# Side-chain changes in a nanobody designed against a Bacillota protein-tyrosine-phosphatase

The starting design is a 115-residue nanobody modelled against a protein-tyrosine-phosphatase from Bacillota, possibly a single domain of it. All structures and outcomes here are computed rather than measured, and the predicted effects on binding may be mistaken.

Target sequence: MIKVMFVCHGNICRSPMAEFIMKKLVSDCGLTDEFYIASSATSTEELGNPVYPPARSELAEHSIGCAGKTAVQLRKSDYEKYDYFIGMDTANIRNMNRIF

Starting design: QVQLQESGGGLVQAGGSLRLSCAASGSVSNIGFTTWYRQAPGKQREWVATMYRSGSLYYASSVEGRFTLSRDNAKNTVYLQMNSLKPEDTAVYYCNLYYRGEDYWGQGTQVTVSS

The predicted pose of the binder on its target:
Amino acid sequence: MIKVMFVCHGNICRSPMAEFIMKKLVSDCGLTDEFYIASSATSTEELGNPVYPPARSELAEHSIGCAGKTAVQLRKSDYEKYDYFIGMDTANIRNMNRIF
Amino acid sequence: QVQLQESGGGLVQAGGSLRLSCAASGSVSNIGFTTWYRQAPGKQREWVATMYRSGSLYYASSVEGRFTLSRDNAKNTVYLQMNSLKPEDTAVYYCNLYYRGEDYWGQGTQVTVSS
Repeated sequence: MIKVMFVCHGNICRSPMAEFIMKKLVSDCGLTDEFYIASSATSTEELGNPVYPPARSELAEHSIGCAGKTAVQLRKSDYEKYDYFIGMDTANIRNMNRIF
Repeated sequence: QVQLQESGGGLVQAGGSLRLSCAASGSVSNIGFTTWYRQAPGKQREWVATMYRSGSLYYASSVEGRFTLSRDNAKNTVYLQMNSLKPEDTAVYYCNLYYRGEDYWGQGTQVTVSS
């Protein structure tokens, strides 16, 4: 099982989009049991907030749901739980390095 | 059950202003996560602006600097102040409340901006 964590600043737009797009792609390929996919934030600004409505609408245009997703914080303990951490920009990478 | 009522639409000349209201009633403790959409005839529904329960505010680039969201918690109402209106702002404006995992919609209010 390959465990992937997408990371952005707030976890309401870019990283949730990447999470649910990858979940859809994995499912369409029949590989759901091969992957564990999540997303989280490098900041606390949006914790608990649902996915950004324009991002939710864009996903829905491609028949991709994100119901129930709320912003969560990347934690130092996640380092040992996931195989890959994928940032959406260079600031995400710098901030991840500070947490880990 | 939650009901939403939009109001404040109308006919206005280009450069004018309108204030839309979205009032929530029923089994809702506050009007937190509220989004405005608009739809012109023959076009897809377009995202306009979002207020998160936390107070975070986001605007479409086409309206940023001209439209302002605000909230009156005592009245369970969100406002969309629309300034410097243009003919391309002509649409039916809908408010959406995302509350306890459910989307609630009003019936819409017509905004018409004449040149």

Numbering is sequential along each chain and follows no antibody scheme. The nanobody sits across target loops and the start of a helix. Its Phe33 (CDR1), Trp47 (framework) and Thr50 (CDR2) cover target Pro50, Tyr52, Pro53 and Pro54. Further along, CDR2 reaches target Ile12, Glu46 and Asn49, while CDR3 meets target Pro50 and Arg56. Each variant alters the nanobody and is compared with the parent sequence, the best design up to that point.

## Lysine in place of Thr35

Thr35, in CDR1, only grazes target Pro53. The lysine variant ranks far lower and has no reliable pose. A long, charged side chain probably fits poorly in the space beside this nonpolar ring.

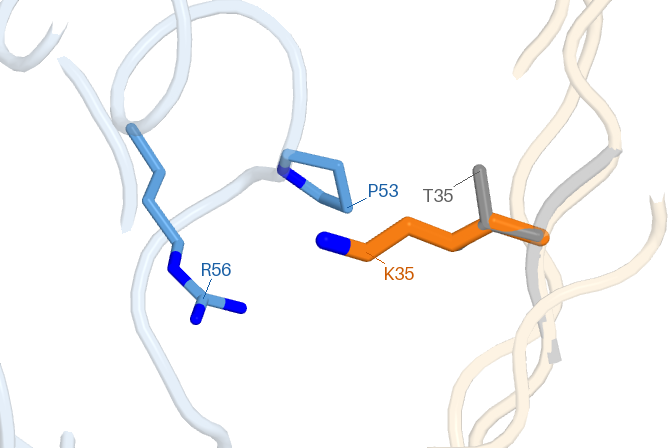
Lysine in place of Thr35, overlaid on the parent's pose near target Pro53 and Arg56, with the old side chain gray, the new one orange and target residues blue. In every panel, a dashed line is a polar contact in that particular model; the text counts only contacts that most of the models share.

## Glutamate in place of Tyr52, isoleucine in place of Tyr98

The nanobody's Tyr52 (CDR2) lies against target Ile12, Asn49 and Pro50 and hydrogen-bonds to the backbone of target Pro50 and Tyr52. Its Tyr98 (CDR3) rests on target Pro50 and Arg56. Together, the changes underperform badly in silico. No dependable pose emerges, and the loss of either ring could be responsible.

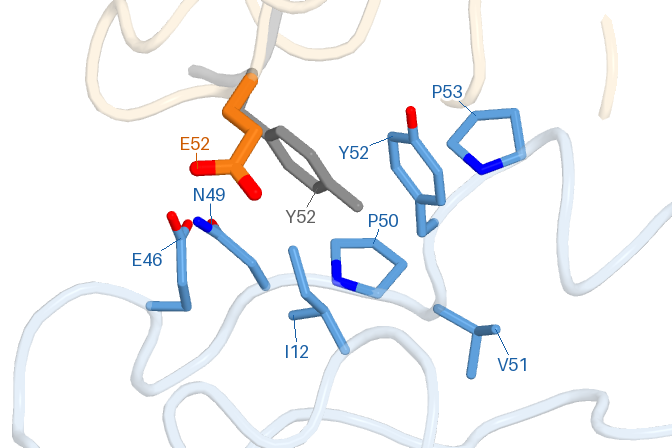
Glutamate in place of Tyr52, overlaid on the parent's pose near target Ile12, Asn49 and Pro50.

## Methionine in place of Phe33

Phe33 contacts target Pro50 and Pro53. With methionine here, the design ranks higher and becomes the parent sequence. The same prolines remain in contact, so the contacts alone do not explain the gain, though a flexible chain may fit them more closely.

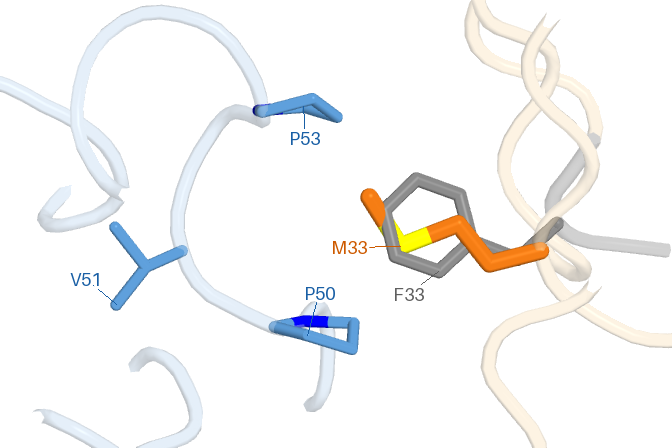
Methionine in place of Phe33, with target Pro50, Val51 and Pro53.

## Threonine in place of Ser54

Ser54, in CDR2, hydrogen-bonds to target Asn49. The threonine variant outperforms the parent sequence in silico and is carried forward. It keeps the bond and also packs against Asn49, suggesting that the extra methyl group adds useful contact.

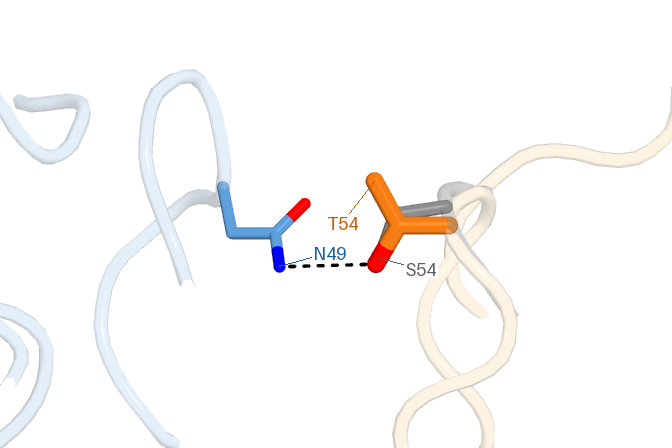
Threonine in place of Ser54, with target Asn49.

## Glutamate in place of Tyr52, arginine in place of Tyr58

Besides the nanobody's Tyr52, this variant replaces Tyr58 of CDR2, which lies against target Ile12 and Tyr52 and hydrogen-bonds to target Glu46. It ranks far lower, with no settled pose. Both rings beside target Ile12 give way to charged groups, which plausibly suit that greasy surface poorly.

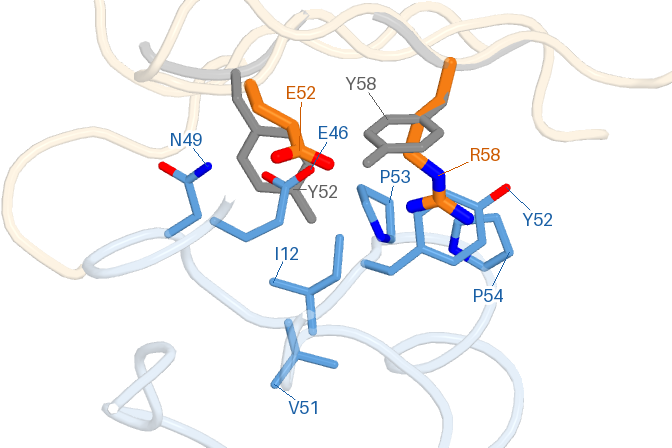
Glutamate in place of Tyr52 and arginine in place of Tyr58, overlaid on the parent's pose near target Ile12, Glu46 and Tyr52.

## Tryptophan in place of Thr50, leucine in place of Tyr98, tyrosine in place of Asp103

Thr50 touches target Pro53, Tyr98 rests on target Pro50 and Arg56, and Asp103 (CDR3) forms a salt bridge with that arginine. In silico, the combination underperforms by a wide margin. Its pose is uncertain. Crowding by tryptophan, the missing ring and the missing charge are all possible causes.

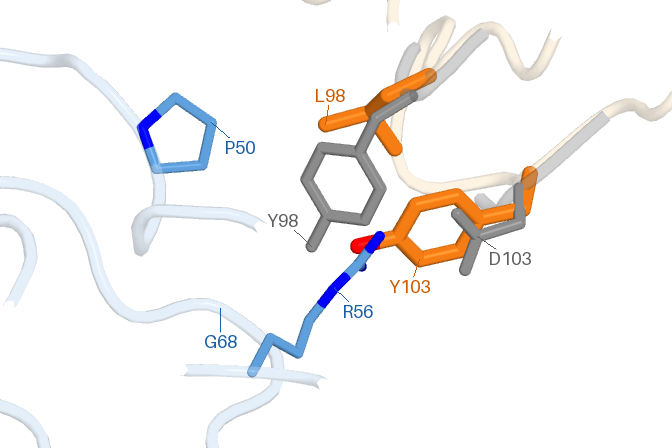
Leucine in place of Tyr98 and tyrosine in place of Asp103, overlaid on the parent's pose near target Pro50, Arg56 and Gly68.

## Leucine in place of Tyr52

Here the nanobody's Tyr52, which spans target Ile12, Asn49 and Pro50, changes alone. The variant ranks far lower and cannot be placed with confidence. Hydrophobicity is apparently not enough, since leucine lacks the reach, flat face and hydroxyl of tyrosine.

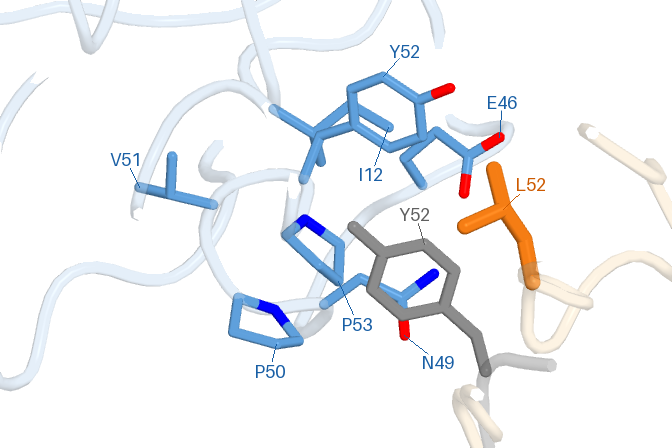
Leucine in place of Tyr52, with target Ile12, Asn49 and Pro50.

## Threonine in place of Tyr52, alanine in place of Thr54, arginine in place of Ser56

All of these positions lie in CDR2. Tyr52 sits by target Ile12 and Pro50, Thr54 bonds to target Asn49, and Ser56 bonds to target Glu46. The result is a far lower rank, without a trustworthy pose. Shrinking residue 52 is a plausible cause, given the leucine result, but it is not isolated here.

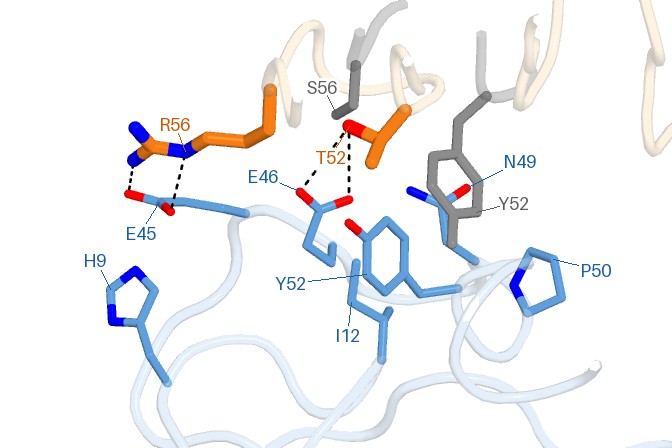
Threonine in place of Tyr52 and arginine in place of Ser56, with target Ile12, Glu45, Glu46 and Pro50.

## Leucine in place of Tyr58

Tyr58 links target Ile12, Tyr52 and Glu46. Leucine at this position underperforms sharply in silico. It still touches target Tyr52 but loses Ile12 and the hydrogen bond to Glu46, so the site seems to need a longer side chain with a polar tip.

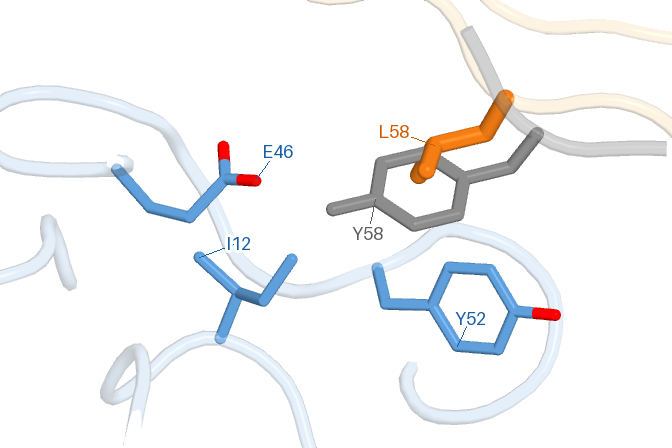
Leucine in place of Tyr58, with target Ile12, Glu46 and Tyr52.

## Phenylalanine in place of Tyr52

This change removes only the hydroxyl through which the nanobody's Tyr52 bonds to the target backbone. The variant ranks about level with the parent sequence, which is retained. Phenylalanine forms no such bonds but packs against target Ile12, Asn49, Pro50 and Tyr52. The ring therefore appears to matter more than the hydroxyl.

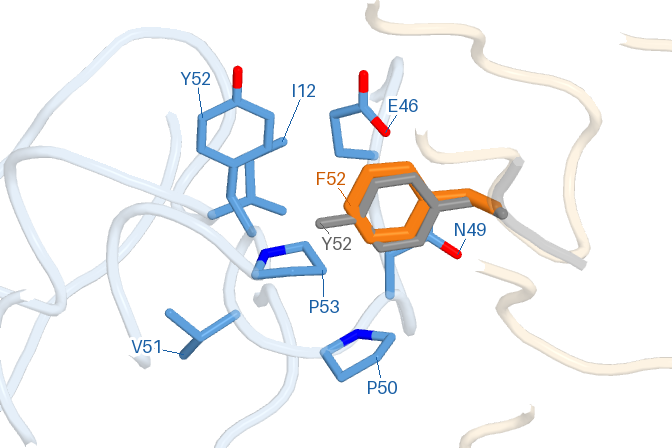
Phenylalanine in place of Tyr52, with target Ile12, Asn49, Pro50 and Tyr52.

## Valine in place of Ile31, aspartate in place of Arg100 and of Gly101

Ile31 (CDR1), Arg100 and Gly101 (both CDR3) have no lasting contact with the target. The variant ranks higher, and all its changes enter the parent sequence. Asp101 now hydrogen-bonds to the backbone of target Gly68, while Val31 and Asp100 make no stable contact. The new bond may help, as may the added negative charge near target Arg56, but no change can be credited individually.

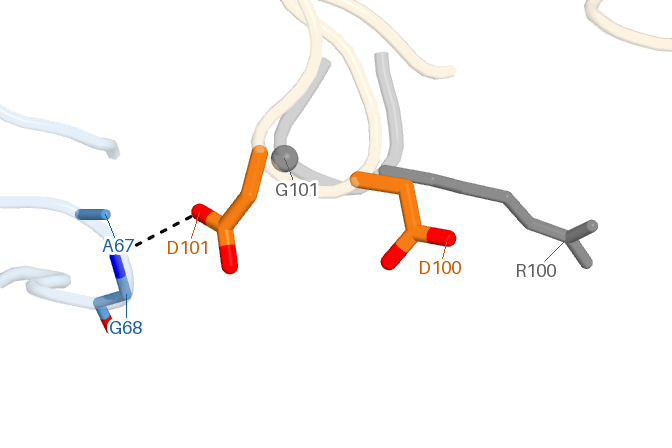
Aspartate in place of Arg100 and of Gly101, with target Ala67 and Gly68.

## Arginine in place of Ser56

The nanobody's Ser56 hydrogen-bonds to target Glu46. Arginine leaves the ranking essentially unchanged and is not adopted. It lies along Glu46 and forms a salt bridge with it, a gain perhaps offset by the cost of desolvating and ordering a long, charged side chain.

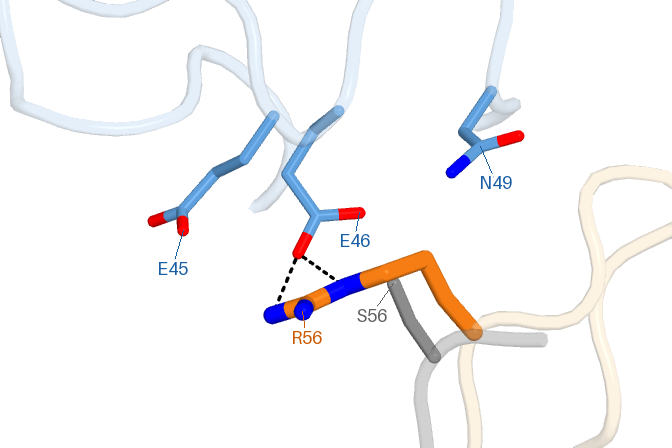
Arginine in place of Ser56, with target Glu45, Glu46 and Asn49.

## Isoleucine in place of Tyr98

Tyr98 lies against target Pro50 and Arg56. With isoleucine as the only change, the design ranks far lower. The new residue merely brushes Arg56 and misses Pro50, and the nanobody's Asp101 loses its bond to target Gly68. The ring probably both fills this space and helps position CDR3.

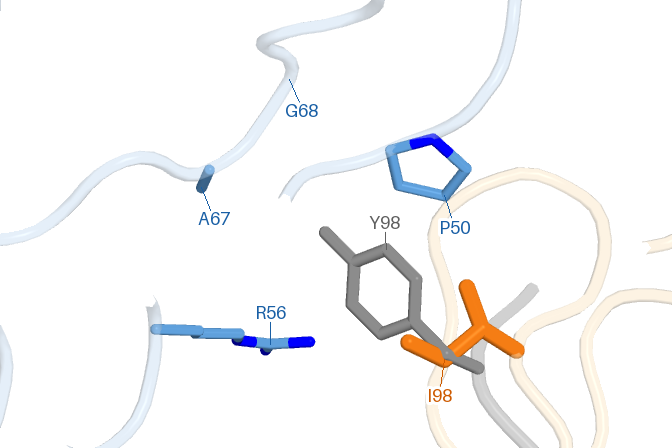
Isoleucine in place of Tyr98, with target Pro50, Arg56, Ala67 and Gly68.

## Methionine in place of Tyr52, arginine in place of Tyr58

Both tyrosines touch target Ile12, with Tyr52 also reaching target Asn49 and Pro50, and Tyr58 target Glu46 and Tyr52. This variant underperforms the parent sequence in silico. Met52 keeps Ile12 and Asn49 but loses Pro50 and the backbone bonds. Arg58 forms a salt bridge with Glu46 and still touches target Tyr52, but not Ile12. New hydrogen bonds also join the nanobody's Arg53 to target Gly48 and Asn49, and its Thr54 backbone to Asn49. These polar gains seem insufficient to replace the aromatic packing.

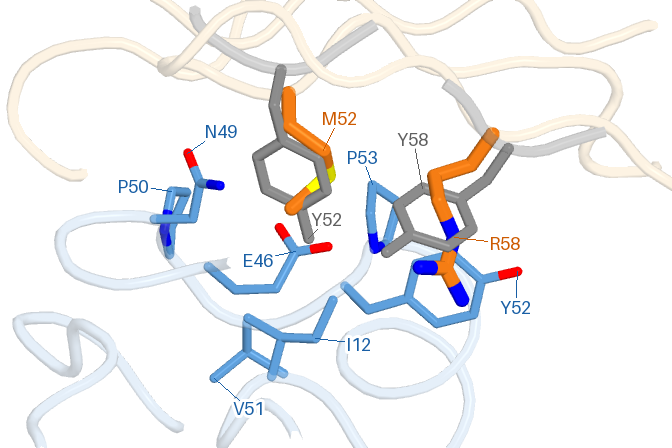
Methionine in place of Tyr52 and arginine in place of Tyr58, with target Ile12, Glu46, Asn49, Pro50 and Tyr52.

## Glutamate in place of Tyr98

An acid replaces the ring that rests on target Pro50 and Arg56. The variant ranks lower. Glu98 forms a salt bridge with Arg56 but leaves Pro50, while the nanobody's Asp103 loses its own bridge and Asp101 its bond to target Gly68. The new acid appears to displace an existing partner of the arginine while giving up packing.

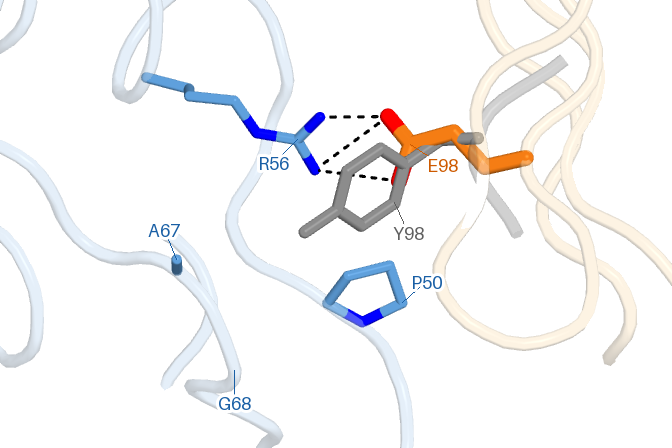
Glutamate in place of Tyr98, with target Pro50, Arg56, Ala67 and Gly68.

## Leucine in place of Gly32 and of Tyr99

Neither Gly32 (CDR1) nor Tyr99 (CDR3) touches the target consistently. The pair of leucines outperforms the parent sequence in silico, and both are kept. Leu32 packs against target Pro50, whereas Leu99 gains no stable contact. Extra nonpolar cover for the proline is a reasonable explanation, although the changes are not tested separately.

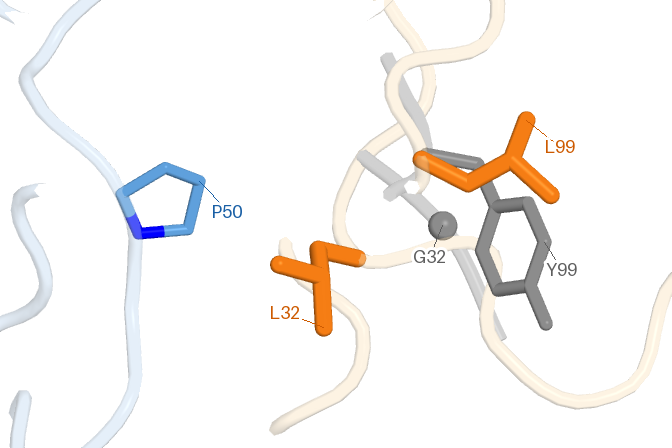
Leucine in place of Gly32 and of Tyr99, with target Pro50.

## Arginine in place of Ser56, with Leu32 and Leu99 present

Ser56 still bonds to target Glu46 in the updated parent sequence. The arginine variant ranks about the same, and serine stays. Arginine now forms salt bridges with both target Glu45 and Glu46 and packs against the latter, suggesting that added charge pairing brings little net benefit here.

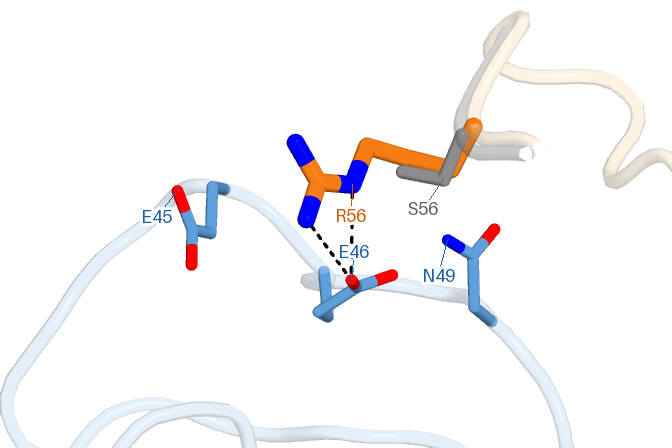
Arginine in place of Ser56, with target Glu45, Glu46 and Asn49.

## Glutamate in place of Tyr52

The nanobody's Tyr52, still against target Ile12, Asn49 and Pro50, is the only residue changed. The variant ranks far lower and has no credible pose. Glutamate probably loses the ring's packing and puts a negative charge beside nonpolar residues and near target Glu46. This change alone could account for both earlier variants that contain it.

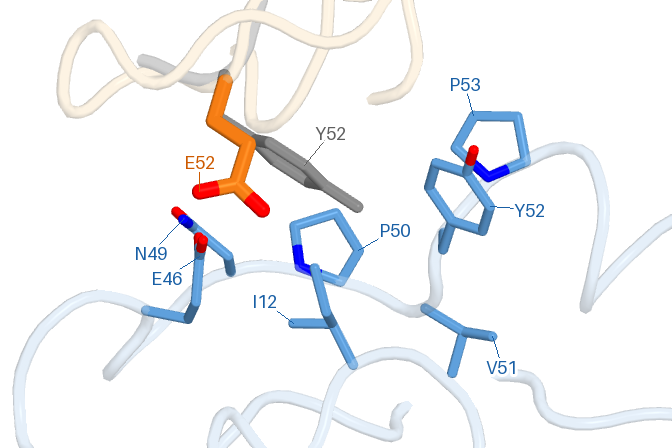
Glutamate in place of Tyr52, overlaid on the parent's pose near target Ile12, Glu46, Asn49 and Pro50.

## The final design

The best design carries Val31, Leu32, Met33, Thr54, Leu99, Asp100 and Asp101. It ranks far higher than the starting design, and its interface is predicted with confidence. The original contacts persist, and the additions include Leu32 against target Pro50 and Asp101 against target Ala67 and Gly68.

Final design: QVQLQESGGGLVQAGGSLRLSCAASGSVSNVLMTTWYRQAPGKQREWVATMYRTGSLYYASSVEGRFTLSRDNAKNTVYLQMNSLKPEDTAVYYCNLYLDDEDYWGQGTQVTVSS

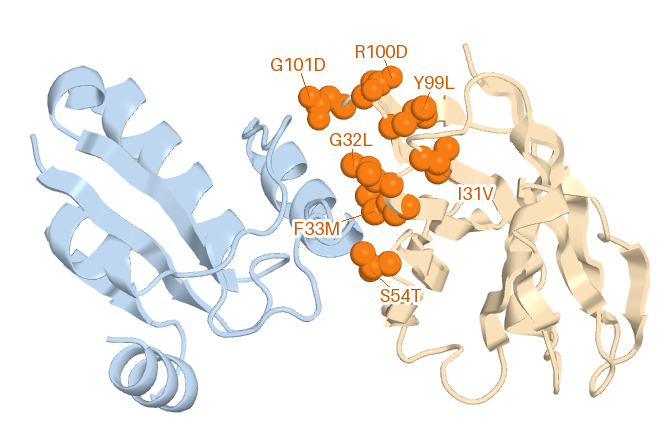
The final complex, with the target pale blue, the nanobody pale orange and the side chains that differ from the start shown as orange spheres.

## What the predictions favor for this target

The predictions favor a binder that covers the target's nonpolar patch of Ile12, Pro50, Tyr52 and Pro53, with aromatic residues carrying the interface. Nanobody position 52 does best with tyrosine or phenylalanine. Position 58 favors tyrosine, which combines packing with a hydrogen bond to target Glu46, and position 98 favors tyrosine against target Pro50 and Arg56. Methionine at 33 suits the prolines, as leucine at 32 appears to. Trp47 and Thr50 complete this surface, though neither is varied alone.

Around the patch, the modelled interface uses short polar side chains: threonine at 54 for target Asn49, serine at 56 for Glu46, and aspartates at 101 and 103 for the Gly68 backbone and Arg56. Arginine at nanobody position 56 is tolerated without benefit. The predictions argue against lysine at 35 and against trading the tyrosines at 52, 58 or 98 for aliphatic or charged residues, even when the trade creates a salt bridge.